# Side-chain changes in a minibinder against RsfS

The site on ribosomal silencing factor RsfS from a Lentisphaerota bacterium posed a mixed chemical problem: aromatic and aliphatic side chains lay among charged loops and exposed backbone groups. Covering such a surface means burying its nonpolar parts while compensating polar groups for the water they lose.

Target sequence: MRLWNPRRFAAGNPAGRKGATIKPAVLLKKMRAALADRKAEDMLAFDVRRVSDITDYVLLASAGSTPHLRALTEEMERVLEEQGVRQYRISGEPSTGWVVVDCLDVVAHLMLEDKRKYYALEELWERAPRVR

Starting 88-residue minibinder: SKKEEEAEEALKKINDNLLLLVIYILNGHDYLDNKEEVKKAMEEFAKKIEKYLKKGEKILKDIPENKELKKLIEKRKKMFEKFMKPIQ

Predicted starting complex, target first:
Amino acid sequence: MRLWNPRRFAAGNPAGRKGATIKPAVLLKKMRAALADRKAEDMLAFDVRRVSDITDYVLLASAGSTPHLRALTEEMERVLEEQGVRQYRISGEPSTGWVVVDCLDVVAHLMLEDKRKYYALEELWERAPRVR
Amino acid sequence: SKKEEEAEEALKKINDNLLLLVIYILNGHDYLDNKEEVKKAMEEFAKKIEKYLKKGEKILKDIPENKELKKLIEKRKKMFEKFMKPIQ
């Protein structure tokens, strides 16, 4: 069985919406704005194209509670559907404290504060450009 | 330098496999349907992390003046130990 590879969906990006697929940097901006509207905390975004082979952009956001994490997750689903993104996977559950929103070239990690602090994933990309 | 570029490639592999390891610890069942396959995938990520940590440490012997690279490698080793705790 093949190991998970977030890039495996990029070559099979289905047609099904008007015109071209949304650019990853634009999608990232829309996802960040939506999370901010839902009061996500400690948001960081990284351009990881020079330091990762598995995606182009990483977005981190913290939630204060499981219900908050669920609301952030539902908001991401709504944004992705609104933007016509057809190839995405949302993995994990709010009850585990970590939800991964995998859009191939953009990956968001939505985490409860205790999980965010414990794993400190931003340290993986301390040398990557921040996306402002 | 060429050695620093090789170390950067090793760090990239370490970073990617650390992330994959943690994703699978929490959510592996969303990517693979059976528990044994999830366990094998996590073992493979861990093997790659160990491989590239050893490679990075070997490269450091050739460029011991690069203190920043040494710090980055040591941090990844600590992260790996931390990530492996919940599954032990």

All structures and binding outcomes described here were computed rather than measured. Each step applied one or more changes to the template, the best design up to that point. Changes always refer to binder residues.

## Step 1: K12L+L18E+R76Y

In binder helix 1, K12 formed a salt bridge with target D53, and L18 touched target L124. In helix 3, R76 paired with target E126 and hydrogen-bonded to the nearby backbone. Changed by K12L+L18E+R76Y, the binder was predicted to bind far less strongly. The complex could not be modelled reliably, so new contacts were unknown. Removing two salt bridges and placing a carboxylate beside a leucine were both plausible costs.

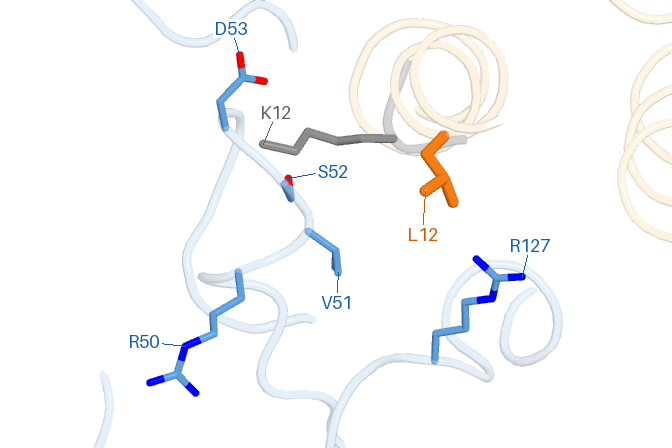
K12L is shown with the old side chain in gray, the new one in orange, and target residues including V51, S52 and D53 in blue. In every panel, a dashed line is a polar contact in that particular model; some don't hold up in repeat predictions, and the text doesn't count them.

## Step 2: K12H+D16N+F45I

Binder K12 lay along target V51 to D53, D16 hydrogen-bonded to target S52 and the D53 backbone, and F45 in helix 2 touched target L3. Grafting K12H+D16N+F45I onto the template loosened its predicted grip. In a shifted pose, H12 retained only target V51, N16 lost the backbone bond, and I45 had no steady partner. Binder positions 12 and 13 both lost salt bridges to target D53, perhaps outweighing any relief of acid-acid repulsion.

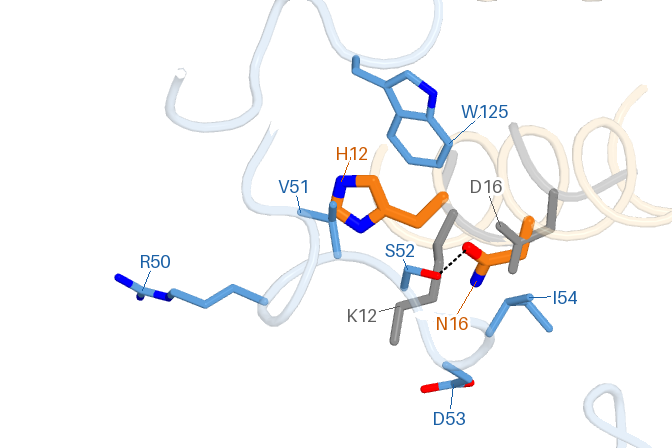
D16N and K12H are shown with target V51, S52, D53 and I54.

## Step 3: K12Y+N15V+K82W

Binder K12 paired with target D53, while N15 and K82 hydrogen-bonded to the target backbone at L124 and Y118, respectively. Of the template and this variant, the better predicted binder was the template, by a wide margin. The pose moved, with Y12 against target V51, V15 against target L124 and W125, and W82 against target Y118 and Y119. Nonpolar contact apparently failed to replace the lost polar bonds.

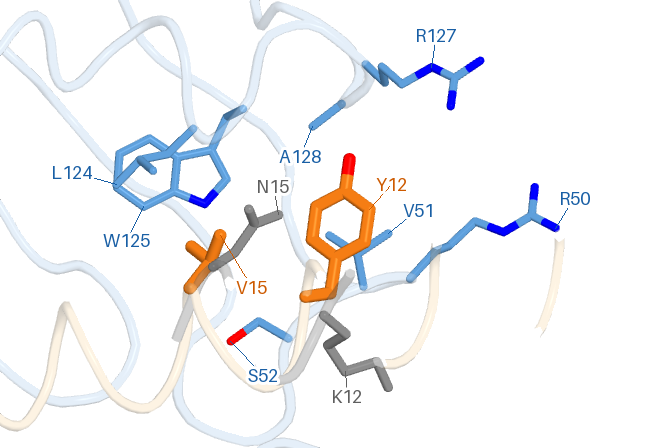
K12Y and N15V are shown with target V51, S52, L124 and W125.

## Step 4: A41E

A41, in binder helix 2, only grazed target L3. With A41E, the binder appeared to bind more tightly in the model, and this variant became the template. E41 itself made no lasting target contact, but the pose shifted: binder L20 moved from target W4 to I54, binder L26 reached target V100, and binder N27 hydrogen-bonded to target S91 instead of G92. The benefit was presumably indirect.

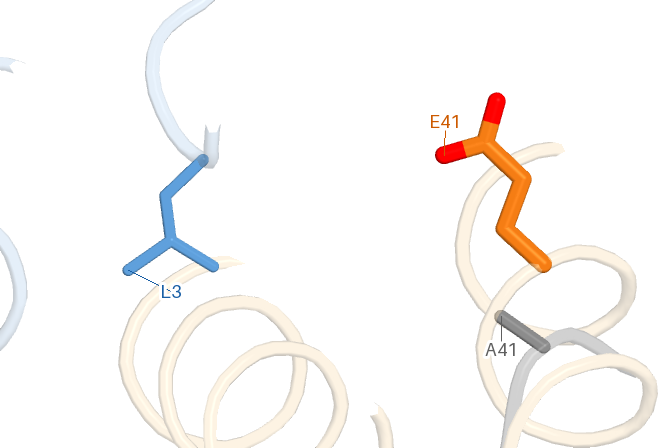
A41E is shown with target L3.

## Step 5: V22F

V22, in binder helix 1, rested against target W98. Within this template, V22F decreased the predicted affinity. The ring reached target W98, Y119 and L121, but binder F83 and I87 lost their respective contacts with target L121 and W98. In this setting, the larger side chain may have competed with helix 3 for the same surface.

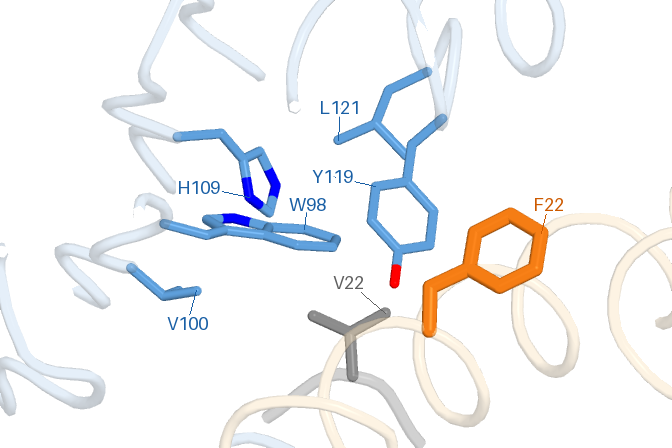
V22F is shown with target W98, Y119 and L121.

## Step 6: I23K

I23, in binder helix 1, touched target V100. For I23K, predicted binding was essentially unchanged, and the template was kept. K23 preserved that contact and added a salt bridge to target D102. The cost of partly desolvating the charges may have cancelled their attraction.

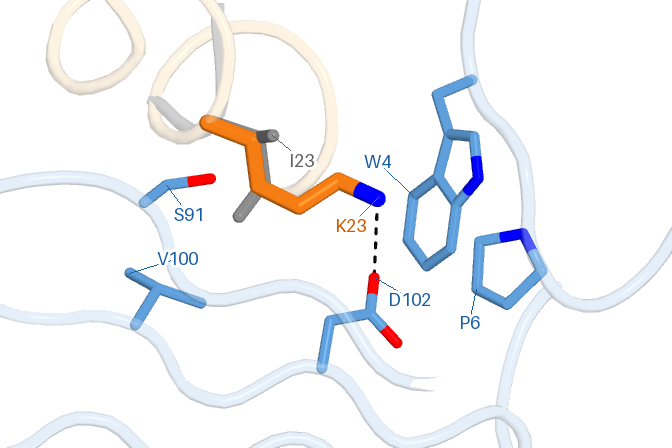
I23K is shown with target V100 and D102.

## Step 7: V22F+M79R

Binder V22 contacted target W98, and M79 in helix 3 lay against target L121 and L124. Changed by V22F+M79R, the binder was expected to bind far less strongly. In a shifted pose, F22 touched target W98, L121 and L124, while R79 bonded to the target Y119 backbone and paired with target E123. The loss exceeded that of V22F alone, suggesting that this template depended on methionine's nonpolar contacts.

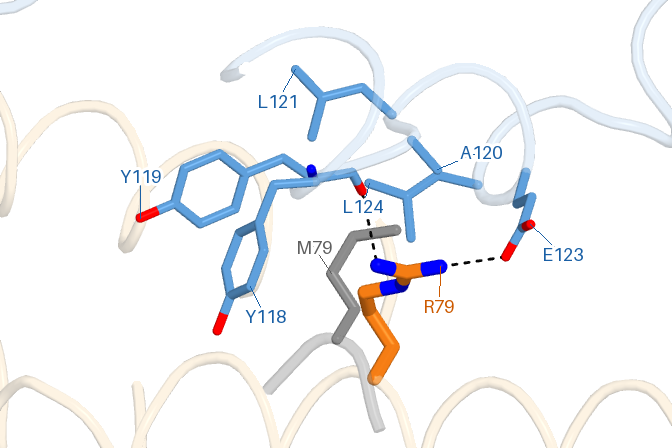
M79R is shown with target Y119, L121, E123 and L124.

## Step 8: D16Y

Binder D16 hydrogen-bonded to target S52 and the D53 backbone, despite the nearby like charge. Grafting D16Y onto the template greatly loosened its modelled grip. Y16 touched only target I54, the pose shifted, and binder K12 lost its salt bridge. The short aspartate probably positioned the binder on this loop in a way the bulky ring could not.

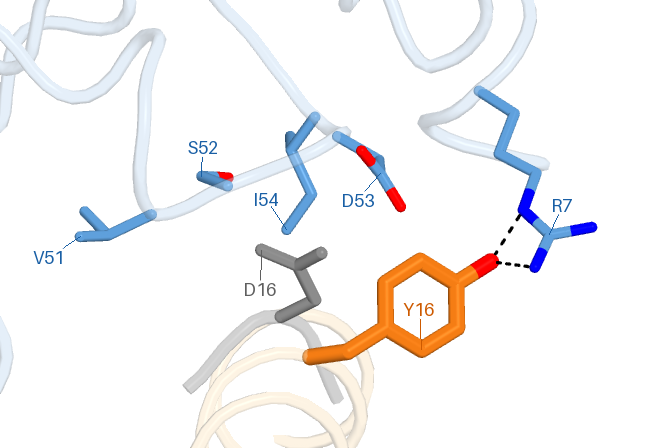
D16Y is shown with target S52, D53 and I54.

## Step 9: E9Y+E68R

Binder E9 sat near the acidic target D53, and E68 in helix 3 brushed target R127. Between the template and E9Y+E68R, neither was clearly the better predicted binder, so the template stayed. Y9 had no steady partner, and R68 placed a positive charge near target R127. One repulsion may simply have replaced another.

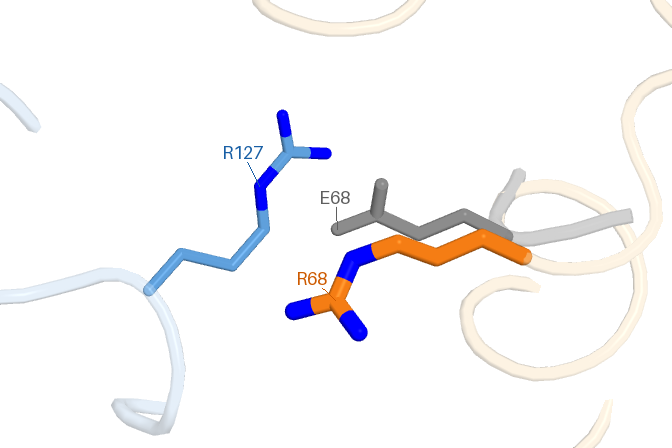
E68R is shown with target R127.

## Step 10: L72K+I87T

In binder helix 3, L72 lay against target E126 and R127, and I87 against target W98. With L72K+I87T, the modelled binder appeared to bind about as tightly, and the changes were not retained. K72 only skimmed target R127, and T87 target Y119. The original contacts were either dispensable or offset by new ones, including those between helix 2 and target R2.

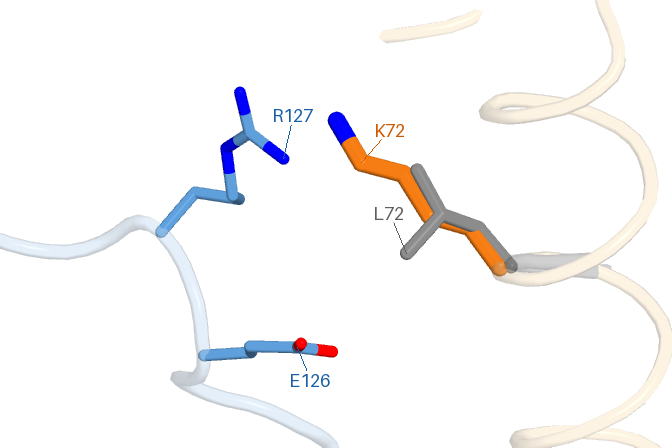
L72K is shown with target E126 and R127.

## Step 11: N27Q+M79Y+Q88N

Binder N27 hydrogen-bonded to target S91, M79 covered target L121 and L124, and the terminal Q88 grazed target T96 and K115. Together, the changes decreased the computed affinity. Q27 bonded to the target W4 backbone, and N88 had no consistent contact. Y79 kept both leucines and bonded to the target backbone at Y119 and A120. Packing lost at binder N15, I23 and F83 may have outweighed those bonds.

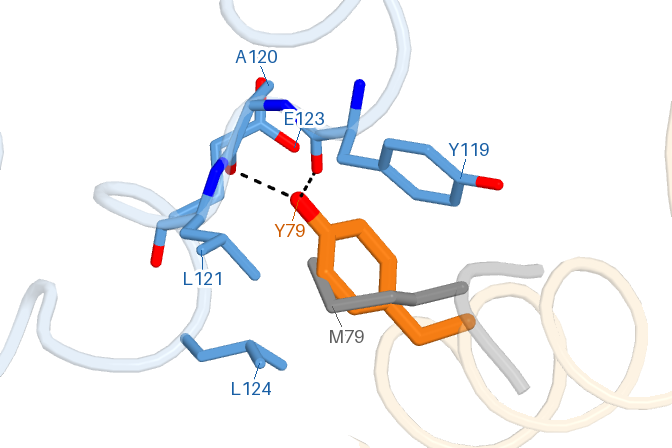
M79Y is shown with target Y119, A120, L121 and L124.

## Step 12: E9M+D16G+N27F

Binder E9 lay near target D53, D16 bonded to the same loop, and N27 to target S91. The prediction for E9M+D16G+N27F was a large regression from the template. The pose shifted, and F27 met target G92, W98 and V100, but M9 had no steady partner and G16 scarcely reached target I54. Losing the aspartate's hydrogen bonds probably contributed, and glycine can also destabilize a helix.

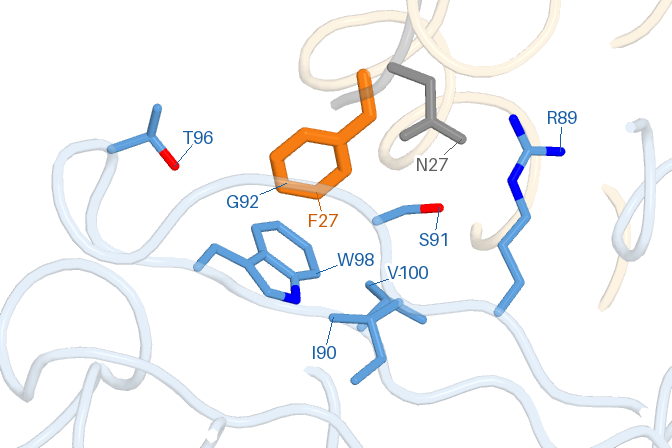
N27F is shown with target S91, G92, W98 and V100.

## Step 13: D16R+L26M+I87F

Binder D16 held the target loop at S52, L26 spanned target S91, G92, W98 and V100, and I87 touched target W98. Changed by D16R+L26M+I87F, the binder was predicted to bind less strongly. R16 paired with target D53 and bonded to the target A10 backbone, but the original loop hydrogen bonds and the binder K12 salt bridge disappeared. M26 lost target V100, and F87 disengaged. The new charge pair seemingly did not cover these losses.

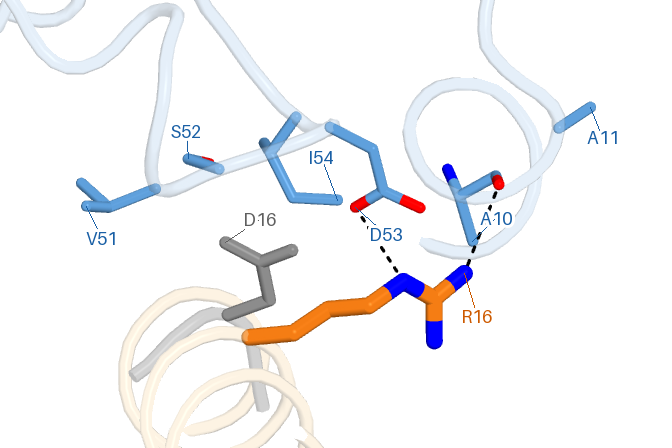
D16R is shown with target A10, S52, D53 and I54.

## Step 14: E68H

Binder E68 made only marginal contact with target R127. Grafting E68H onto the template left its predicted grip about the same, and the change was dropped. H68 merely brushed target E126 and R127, consistent with a tolerant position at the rim.

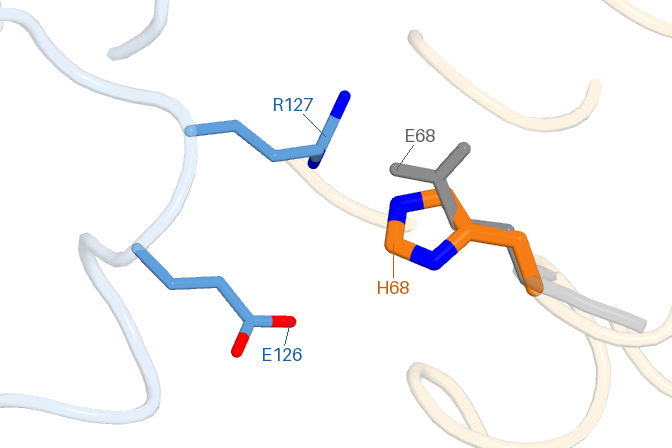
E68H is shown with target E126 and R127.

## Step 15: L20A+I23P+L72F

Binder L20 contacted target I54, I23 met target V100, and L72 lay on target E126 and R127. Of the template and this variant, neither was predicted to bind clearly better, and the template remained. A20 grazed target W4, P23 rested against it, and F72 kept target R127. Proline usually strains a helix; a new hydrogen bond from binder N27 and a salt bridge from binder E68 may have compensated.

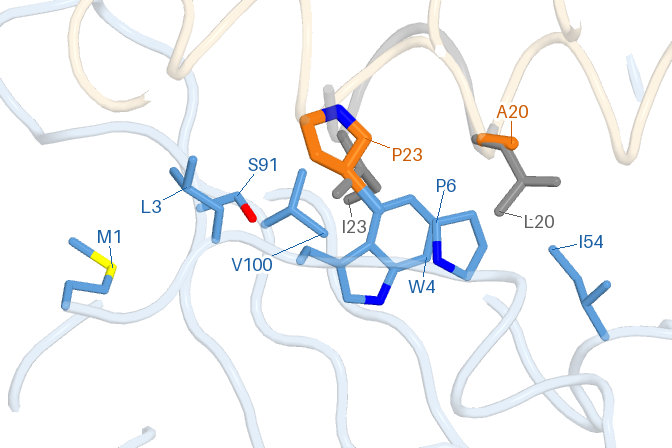
L20A and I23P are shown with target W4, I54 and V100.

## Step 16: K13V+R76N+M79Y

Binder K13 paired with target D53, R76 bonded to the target L124 backbone, and M79 touched target L121 and L124. With K13V+R76N+M79Y, the binder appeared to bind less tightly in the model. Y79 kept both leucines and bonded to the target Y119 backbone, whereas V13 lost contact and N76 hardly reached target L124. Shortening the two basic side chains was a plausible cause, though no change was isolated.

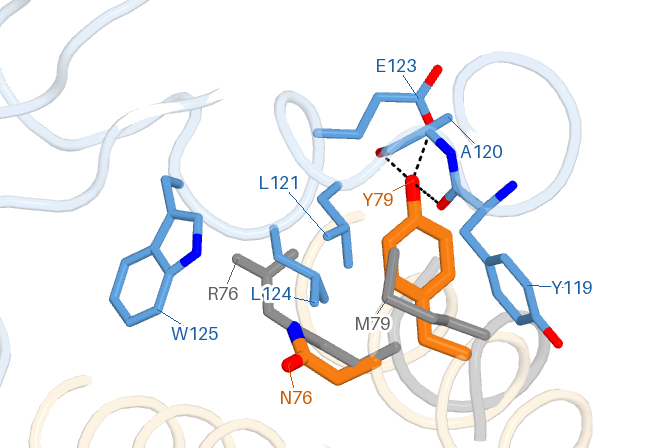
M79Y and R76N are shown with target Y119, L121 and L124.

## Step 17: V22F+L26H

Binder V22 touched target W98, and L26, a helical turn away, contacted target S91, G92, W98 and V100. Within the binder, V22F+L26H increased the predicted affinity, and the variant became the template. In a new pose, F22 covered target W98, Y119 and L121. H26 nestled among target T96, W98, K115 and Y119, hydrogen-bonding to Y119 and the T96 backbone.

Because V22F alone had been unfavorable in the same template, L26H made the difference, probably by combining ring packing with polar bonds. Whether H26 needed F22 was not tested.

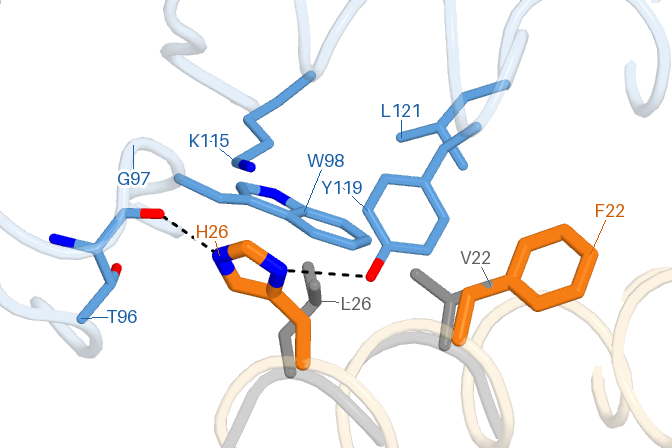
L26H and V22F are shown with target T96, W98, K115, Y119 and L121, with the old binder laid onto the new pose.

## Step 18: K40E

K40, in binder helix 2, had no persistent target contact. The prediction for K40E was a regression from the template. E40 also lacked a partner, yet the pose shifted, binder K13 lost its salt bridge, and binder L19 traded target H109 and L121 for I54 and V107. Local contacts did not explain the result.

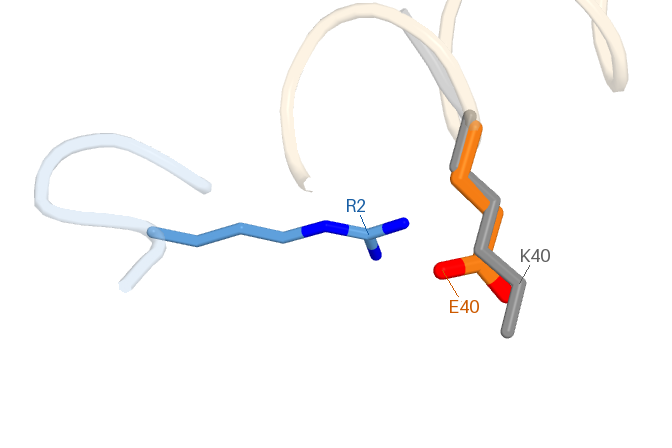
K40E is shown with target R2, with the old binder laid onto the new pose.

## Step 19: I25Y+M79R+P86E

Binder I25 grazed target Y119, M79 touched target L124, and P86 in helix 3 had no steady partner. Changed by I25Y+M79R+P86E, the binder was predicted to bind more strongly and became the template. Y25 remained marginal, while R79 hydrogen-bonded to the backbone of target Y118 and E86 to its side chain. These bonds, or removal of a helical proline, may have helped, but no change was isolated. Unlike in step 7, binder M79 had already ceded target L121, so replacing it perhaps cost less.

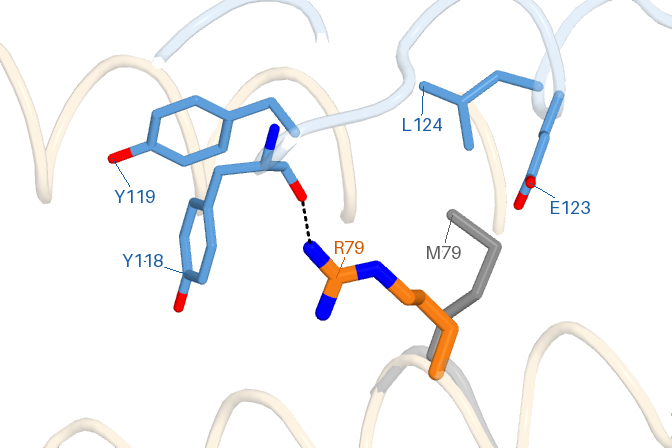
M79R is shown with target Y118, Y119, E123 and L124.

## The design with V22F+I25Y+L26H+A41E+M79R+P86E

The best design overall combined the changes from steps 4, 17 and 19. It was predicted to bind far better than the starting design, with a confidently modelled interface.

Final sequence: SKKEEEAEEALKKINDNLLLLFIYYHNGHDYLDNKEEVKKEMEEFAKKIEKYLKKGEKILKDIPENKELKKLIEKRKKRFEKFMKEIQ

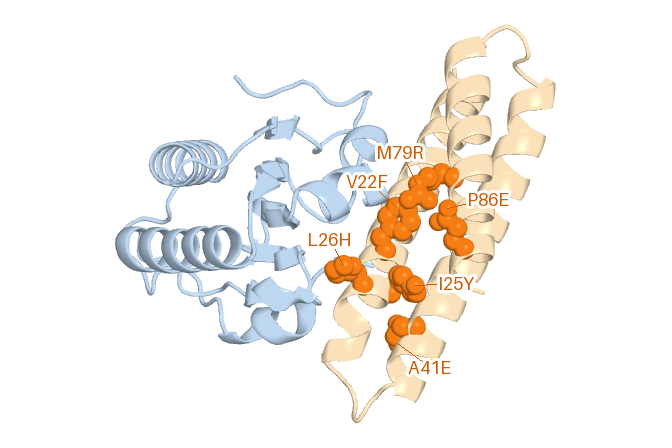
The final complex is shown with the target in pale blue, the binder in pale orange, and side chains that differ from the start as orange spheres.

## What the predictions favored against RsfS

At the center, the predictions favored nonpolar side chains at binder positions 18, 19 and 22, covering target W98, Y119, L121 and L124. Phenylalanine at 22 was favored only alongside histidine at 26, which could both pack and hydrogen-bond at the edge of this patch.

Polar groups flanked that center. The target loop from V51 to I54 was best served by binder K12, K13 and a short hydrogen-bonding D16; every variant that replaced one of them was predicted to be weaker, although only position 16 was tested alone. Along the target stretch from Y118 to E126, the favored design used binder N15, R76 and R79 as donors to the backbone, K75 and R76 as partners for target E126, and E86 as a partner for target Y118. Binder positions 23, 68 and 72 tolerated varied chemistry.

The predictions argued against replacing binder D16 merely because it lay near another acid, trading polar anchors for nonpolar bulk, or assuming that an added salt bridge would help. They also favored judging each change in context: V22F and M79R each appeared in both weaker and stronger designs, and changes at binder positions 40 and 41 moved the pose without steadily touching the target.